# A helical minibinder against a Clostridium OmpH family protein

## Target surface and starting design

The surface covered by the binder runs along a helical stretch of an OmpH family outer membrane protein from Clostridium, then onto neighboring strands and loops. It is mixed in character: greasy and aromatic side chains lie among acids and lysines, so both shape and charge matter. The sequence used may be one domain of the full protein.

Target sequence: MKKLIAFVFTFLLFSFGASHHAFAATNDSKDDVLTKIQQTNQQIQVLIDNAKVKGSEINAKLDKQIIDLQNQKAAYAGQEDKIAEIDKEIAELKDEASKDIDKLCLDLYNETEDLANAMVKEAQAAGIQVEKQYFDQNIGGKIIAIDPIQVVA

The binder is an 81-residue helical minibinder.

Starting design: SEMIRRMIRMNERMIREVERMLARVDRMMEEEDRANRPADIKLENNSYLFGIKMYLARTKNRLEMRIVHLEFLLAKVEAAQ

Predicted complex (target, then binder):
Amino acid sequence: MKKLIAFVFTFLLFSFGASHHAFAATNDSKDDVLTKIQQTNQQIQVLIDNAKVKGSEINAKLDKQIIDLQNQKAAYAGQEDKIAEIDKEIAELKDEASKDIDKLCLDLYNETEDLANAMVKEAQAAGIQVEKQYFDQNIGGKIIAIDPIQVVA
Amino acid sequence: SEMIRRMIRMNERMIREVERMLARVDRMMEEEDRANRPADIKLENNSYLFGIKMYLARTKNRLEMRIVHLEFLLAKVEAAQ
Repeated sequence: MKKLIAFVFTFLLFSFGASHHAFAATNDSKDDVLTKIQQTNQQIQVLIDNAKVKGSEINAKLDKQIIDLQNQKAAYAGQEDKIAEIDKEIAELKDEASKDIDKLCLDLYNETEDLANAMVKEAQAAGIQVEKQYFDQNIGGKIIAIDPIQVVA
Repeated sequence: SEMIRRMIRMNERMIREVERMLARVDRMMEEEDRANRPADIKLENNSYLFGIKMYLARTKNRLEMRIVHLEFLLAKVEAAQ
């Protein structure tokens, strides 16, 4: 469903832009580029989906670690030094998970941008004007913008 | 066509500035990792720095895409001459 929605949205924007400019591309050449754009956007969506799975796994591991530490803390009632050390460990685990998700987000962004930029060059060489359009993605609870390929009016 | 080349050079200069800013942010994140601060403060600081890093990465990409567009226009203009 999400892949189909992203494809339809990209295709509609591409068609609108192409119809308002007198491009010299032939119908056969235009169809080939449209297919490659759709394939590139599908590759981008696969990378996004994989990153979402990895982000969820990081958070699930963190949640289990926090639950285990919270249970340990309950056993140390009245021992403030022990409780403080456990709270410190929880904060450190949260910071490390956030860094792992940051790296996941940055790696996703760079890889999807490389794919999009290569396709923009190919589309422009075929006489098709395109640009990248912003979409918010939730990766492990962090919102990042991934720019799929869009047609320019 | 000389105007288009000047615009390309301007964008290339801006990209180098953004790359210097990205390197500075990376150093600040490395320094934060070594800092003797509570982990919840480190989390806040690194989340802020990551936001700046993502903004700069997007800015660099937009400048690169402007160069791709300008190079395409330059090729069209020179083919017509």

In the starting model, helix 2 of the binder supplied most of the interface. A39 and L43 lay near target residues A91 to D95, F50 reached D102 and C105, and K53, M54 and A57 followed along L106 and Y109. Further on, R58, N61, M65, V68 and F72 met the region from E113 to A145. Helix 1 added D33, paired with the target's K99.

Structures and effects alike were computed, not measured: each effect was inferred by comparing how a structure prediction model scored the interfaces. Whether any of these designs binds in reality is unknown.

## 1. D33Y

The first candidate carried the mutation D33Y, on helix 1 of the binder. It was predicted to bind more weakly than the starting design, which remained the running best. D33 had formed a salt bridge with the target's K99. Y33 could not be placed with confidence, so its new surroundings are unclear. The likely reason is charge: tyrosine has no negative charge with which to answer a lysine.

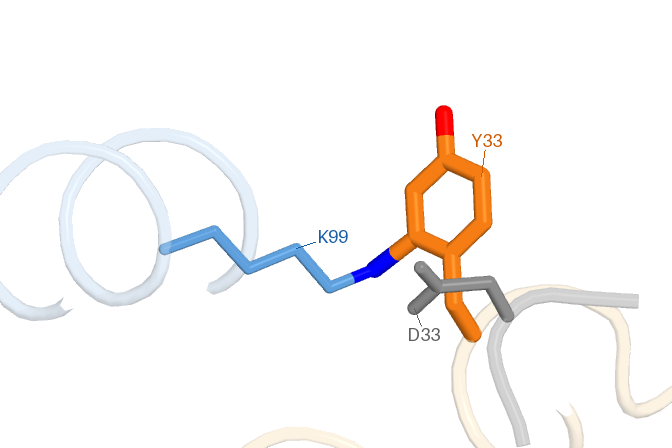
Close-up of D33Y with target residue K99; the old side chain is gray, the new one orange and the target blue. Each close-up shows one of several predicted models, with close polar atoms joined by dashes; only those that persist from model to model count as bonds in the text.

## 2. R58F

This candidate replaced a charged residue in the middle of helix 2 with an aromatic one, R58F. Computed binding stayed about level, and the running best was unchanged. R58 had rested against the target's Y134 and A145, and F58 rested against the same two residues in a somewhat shifted pose. In this model the arginine made no listed polar contact, which may be why a purely hydrophobic ring could stand in for it.

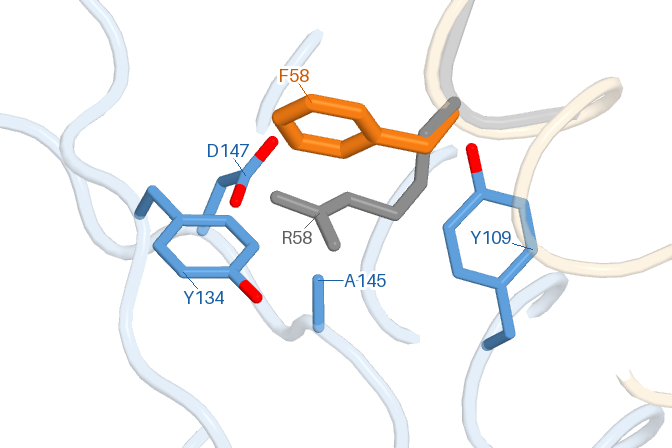
Close-up of R58F, with the old binder laid onto the new pose, showing target residues Y109, Y134, A145 and D147.

## 3. A39K

Here the mutation was A39K, near the start of helix 2. It was expected to hurt binding badly, and the running best stood. A39 had sat closely against the target's A91 and E92. The model gave K39 no dependable position, even though E92 offers an opposite charge. Size is the simplest inference: a long side chain probably does not fit where a methyl group had been.

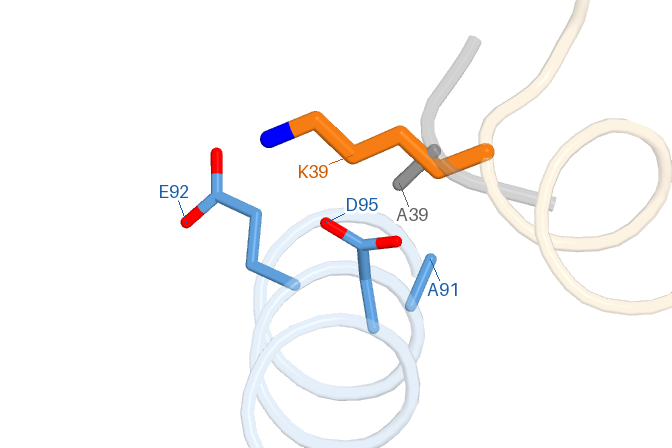
Close-up of A39K with target residues A91, E92 and D95.

## 4. E32I/Y48V

Two mutations were made together, E32I on helix 1 and Y48V on helix 2. Computed binding went up plainly, and both were carried forward into a new running best. Neither residue had a steady contact with the target before the change, and neither gained one after it. The contacts therefore do not explain the gain, and since the two were never separated, neither can be credited alone.

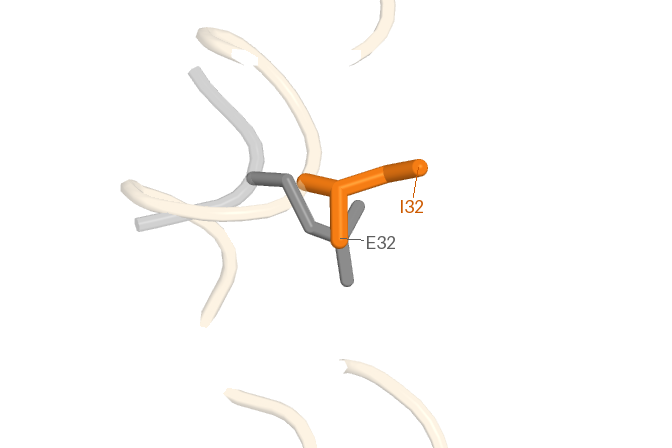
Close-up of E32I, with no target residue near enough to be drawn.

## 5. A39G/H69L

This candidate combined A39G with H69L, near opposite ends of the binding face of helix 2. It was predicted to be a weaker binder than the running best, which was kept. A39 had lain against A91 and E92, whereas G39 only skimmed that area. H69 had formed a hydrogen bond to the target's Q124, and L69 was left with slight contact there.

The pose moved as well. L43 lost its contact with K94, and D33 came close to D95, a like charge. N46 gained a hydrogen bond to D95, but the overall prediction still fell. Lost contact at one site and lost polarity at the other could both have contributed; the pair does not show which mattered more.

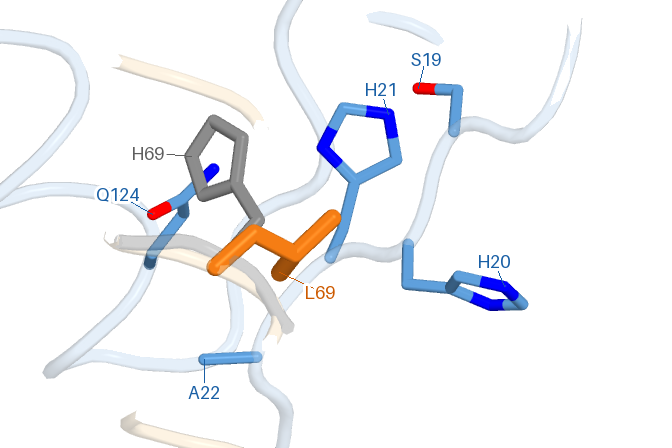
Close-up of H69L, with the old binder laid onto the new pose, showing target residues S19, H20, H21, A22 and Q124.

## 6. K53Y

The mutation K53Y fell in the middle of helix 2. Computed binding went down, and the running best did not change. K53 had lain along the target's L106, and Y53 did the same, so the direct contact survived. What disappeared was a hydrogen bond from the binder's N61 to the target's N117. A bulkier, uncharged ring may have been accommodated at some cost to its surroundings, though the contacts give only a partial explanation.

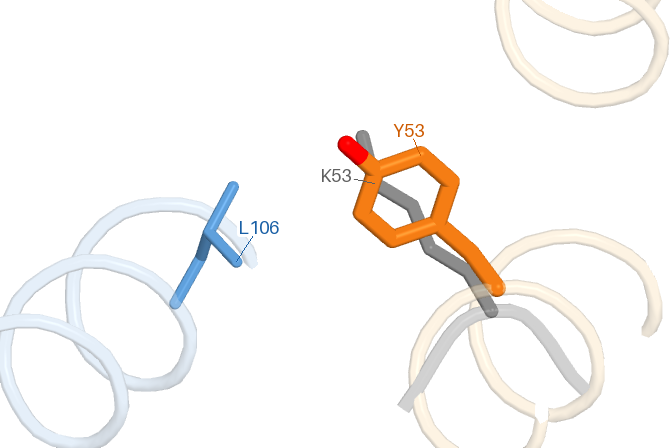
Close-up of K53Y with target residue L106.

## 7. A57W

In this candidate a small residue facing the target's Y109 became the largest natural one, A57W. The change was expected to hurt binding severely, and the running best held. A57 had touched Y109 and, through its backbone, hydrogen-bonded to it. W57 had no reliable placement in the model. The probable cause is bulk, with too little room for tryptophan's double ring.

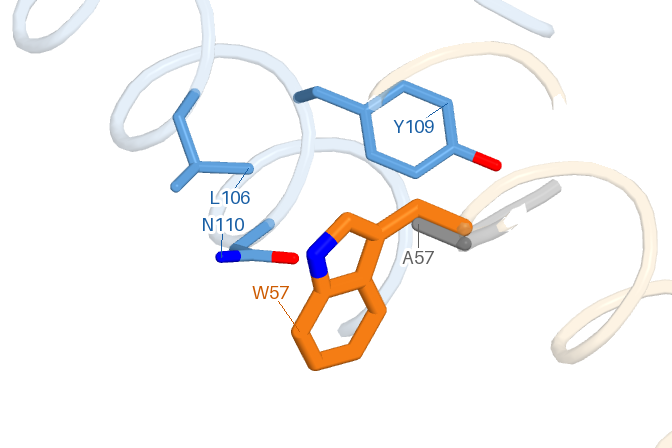
Close-up of A57W with target residues L106, Y109 and N110.

## 8. A57L

The same position was then given a different side chain, A57L. The candidate was predicted to bind much more tightly, and A57L joined the running best. L57 kept both the contact with Y109 and the backbone hydrogen bond to it, while the pose shifted. Leucine offers more greasy surface than alanine without the bulk of tryptophan, so an intermediate size probably suits this spot beside the tyrosine.

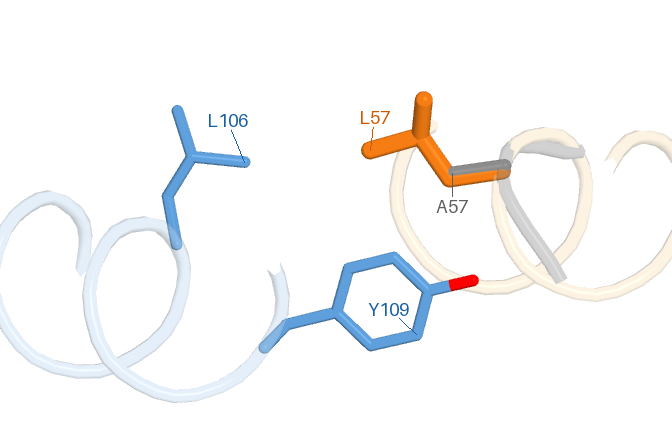
Close-up of A57L with target residues L106 and Y109.

## 9. H69K

The mutation H69K lay toward the far end of helix 2. Computed binding went up again, and this candidate became the running best. After the previous shift, H69 had only brushed the target's Q124. K69 instead reached E131, lying against it and forming a salt bridge, a natural match of opposite charges.

The rest of the interface rearranged too. F50 gained contact with L106 and K142, and the side chain of R58 gained a hydrogen bond to the backbone of Y134. In exchange, R58 gave up a backbone hydrogen bond to Y109, and both N61 and M65 lost contacts with N117. The new charge pair is the clearest reason for the gain, but perhaps not the only one.

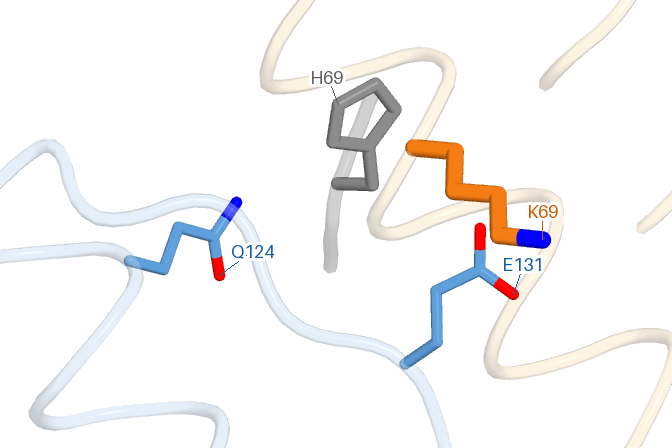
Close-up of H69K with target residues Q124 and E131.

## 10. M65R/F72Y

Two mutations on the later part of helix 2 were combined, M65R and F72Y. Together they were predicted to weaken binding greatly, and the running best remained in place. R65 still touched V120 and K132, as M65 had, but it brought a positive charge close to the target's lysine. F72 had been lodged against G127, I128 and Q129; Y72 lost those contacts and only grazed Q124.

The shifted pose also cost F50 its contact with K142, N61 its contact with K132, and R58 its hydrogen bond to the backbone of Y134. Like charges and a displaced ring are both plausible causes, and the pair cannot be divided between them.

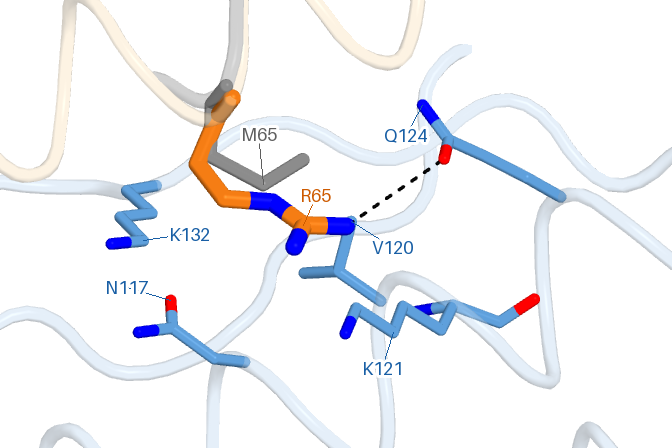
Close-up of M65R, with the old binder laid onto the new pose, showing target residues N117, V120, K121, Q124 and K132.

## 11. D40V

This candidate carried D40V, near the start of helix 2. It was expected to be a weaker binder, so the running best was retained. Both D40 and V40 had only light contact with the target's A91, and the local view explains little. The larger differences lay farther along the helix, where R58 lost its hydrogen bond to the backbone of Y134 and its contact with A145. The shift in pose may account for the drop, but why valine would cause it is not clear.

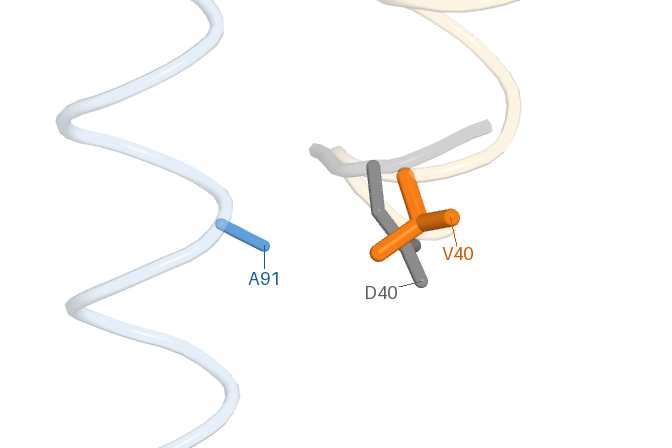
Close-up of D40V, with the old binder laid onto the new pose, showing target residue A91.

## 12. D40E/F50Y

D40E was paired with F50Y, a change that adds one hydroxyl group to an aromatic ring. Computed binding went down sharply, and the running best was not replaced. D40 had made slight contact with A91, while F50 had been held among D102, C105, L106 and K142. Neither new side chain could be positioned with confidence. A polar hydroxyl may sit poorly beside C105 and L106, but D40E changed at the same time, so the loss cannot be assigned to F50Y alone.

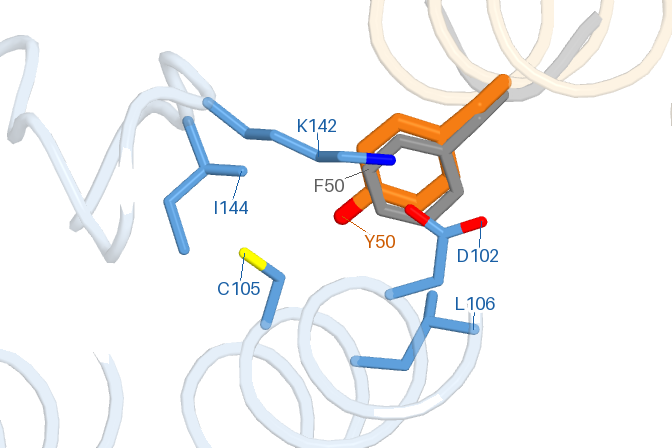
Close-up of F50Y, with the variant laid onto the earlier design's pose, showing target residues D102, C105, L106, K142 and I144.

## 13. L57A

The mutation L57A returned position 57 to its original alanine within the improved background. The candidate was predicted to bind far more weakly, and the running best kept its leucine. A57 still touched Y109, but the backbone hydrogen bond to that residue was gone. F50 lost its contact with K142, and R58 lost both its hydrogen bond to the backbone of Y134 and its salt bridge with D136. The smaller side chain probably supports this part of the interface less well, in keeping with the earlier gain from leucine.

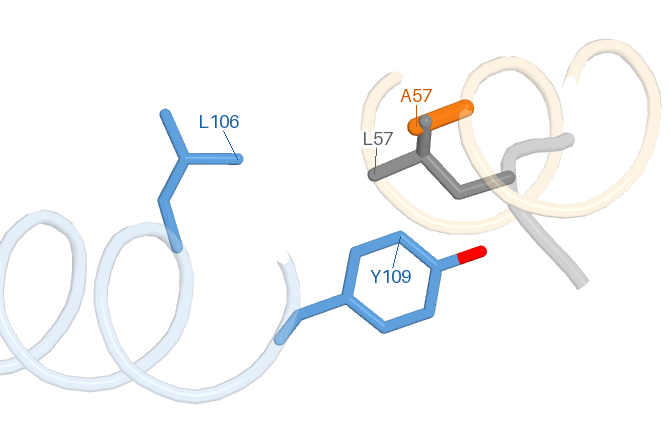
Close-up of L57A with target residues L106 and Y109.

## 14. R62K

R62K exchanged one positively charged residue for another on helix 2. No real change in computed binding was expected, and the running best was left as it was. R62 had lain against the target's Y134, and K62 did likewise. Both side chains are long and carry the same charge, which fits the level result.

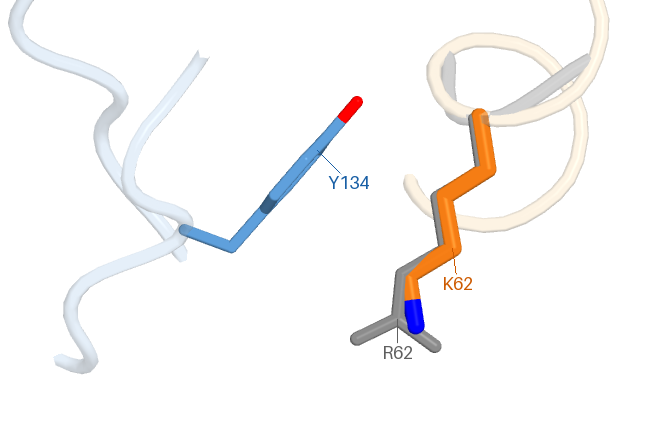
Close-up of R62K with target residue Y134.

## 15. R62I

At the same position, R62I removed the charge altogether. Computed binding again held roughly steady, and the running best was unchanged. I62 still rested against Y134, although the binder's E71 lost a hydrogen bond to Q124. With lysine and isoleucine both coming out level, contact with the tyrosine seems to matter more here than charge.

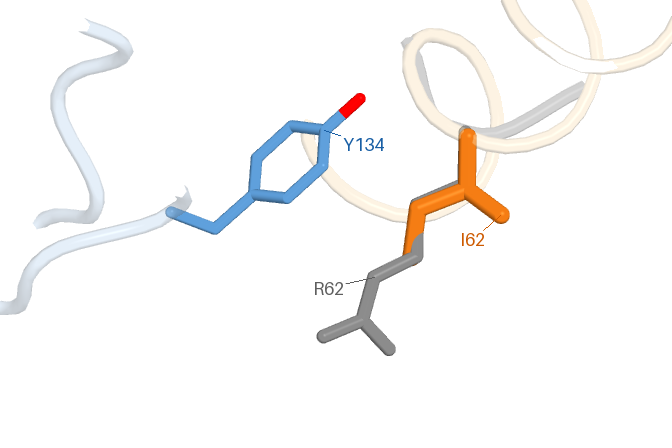
Close-up of R62I with target residue Y134.

## 16. R58L

The last candidate revisited position 58 with R58L. It was predicted to bind more weakly than the running best, which therefore stood. In this background R58 did more than lie against Y134 and A145: its side chain also hydrogen-bonded to the backbone of Y134 and formed a salt bridge with D136. L58 kept only the contacts with Y134 and A145, and E71 lost its hydrogen bond to Q124. The missing charge is the likeliest reason. It also fits the level result for R58F, which was made before those polar contacts were present.

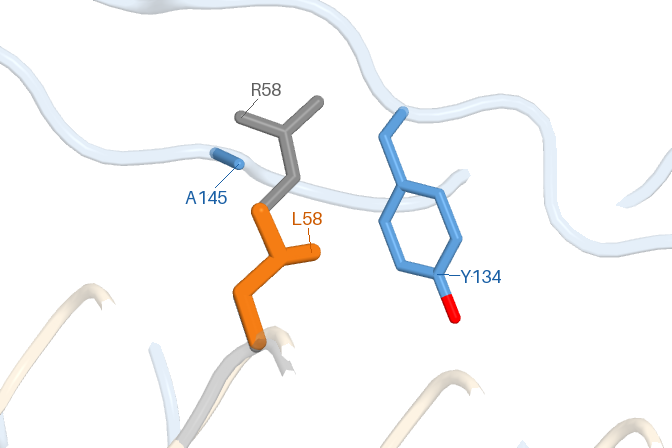
Close-up of R58L, with the old binder laid onto the new pose, showing target residues Y134 and A145.

## Overall best design

The overall best was the candidate from section 9, which carried E32I, Y48V, A57L and H69K. It was predicted to bind far more tightly than the starting design, and its modelled interface was confident.

Final design: SEMIRRMIRMNERMIREVERMLARVDRMMEEIDRANRPADIKLENNSVLFGIKMYLLRTKNRLEMRIVKLEFLLAKVEAAQ

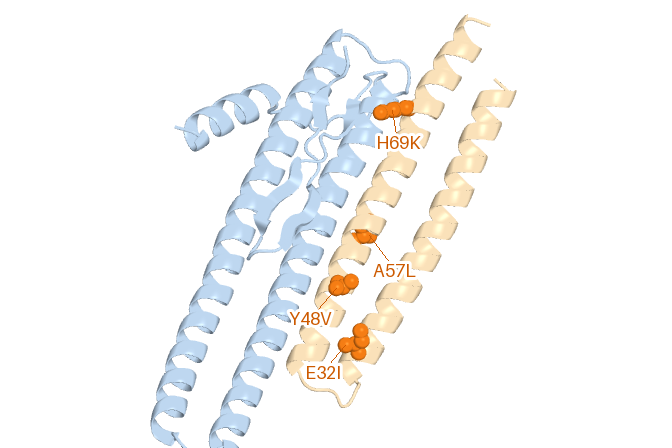
The whole final complex, with the target pale blue, the binder pale orange, and the side chains that differ from the start shown as orange spheres.

## What this target wants from a binder

The predictions favor a helix whose contacts change in character along its length. Near the target's A91 and E92, they favor a small residue at binder position 39: lysine was strongly disfavored, and glycine did poorly, though only alongside H69L. Nearby, an acid at position 33 suits K99, and aspartate at position 40 was preferred over valine for reasons the contacts leave open.

In the middle, position 57 carries the clearest lesson. Beside Y109, leucine was strongly favored over alanine in both directions of the exchange, and tryptophan appeared too large. Lysine was preferred over tyrosine at position 53, next to L106. Phenylalanine at positions 50 and 72 and methionine at 65 look worth keeping, but each was changed only in combination, so that advice is tentative.

Farther along, the predictions favor matching the target's acids with positive charge: lysine at 69 for E131, and arginine at 58 once it can reach D136 and the backbone of Y134. Position 62 is more forgiving, as arginine, lysine and isoleucine all lay against Y134 with similar results.

What to avoid, on this evidence, is excess bulk at 39 or 57 and the loss of charge where a salt bridge has formed. Placing positive charge near K132 is a further suspected risk. The gain from E32I/Y48V is a reminder that residues without steady target contacts can also shift a prediction, here for reasons that remain unexplained.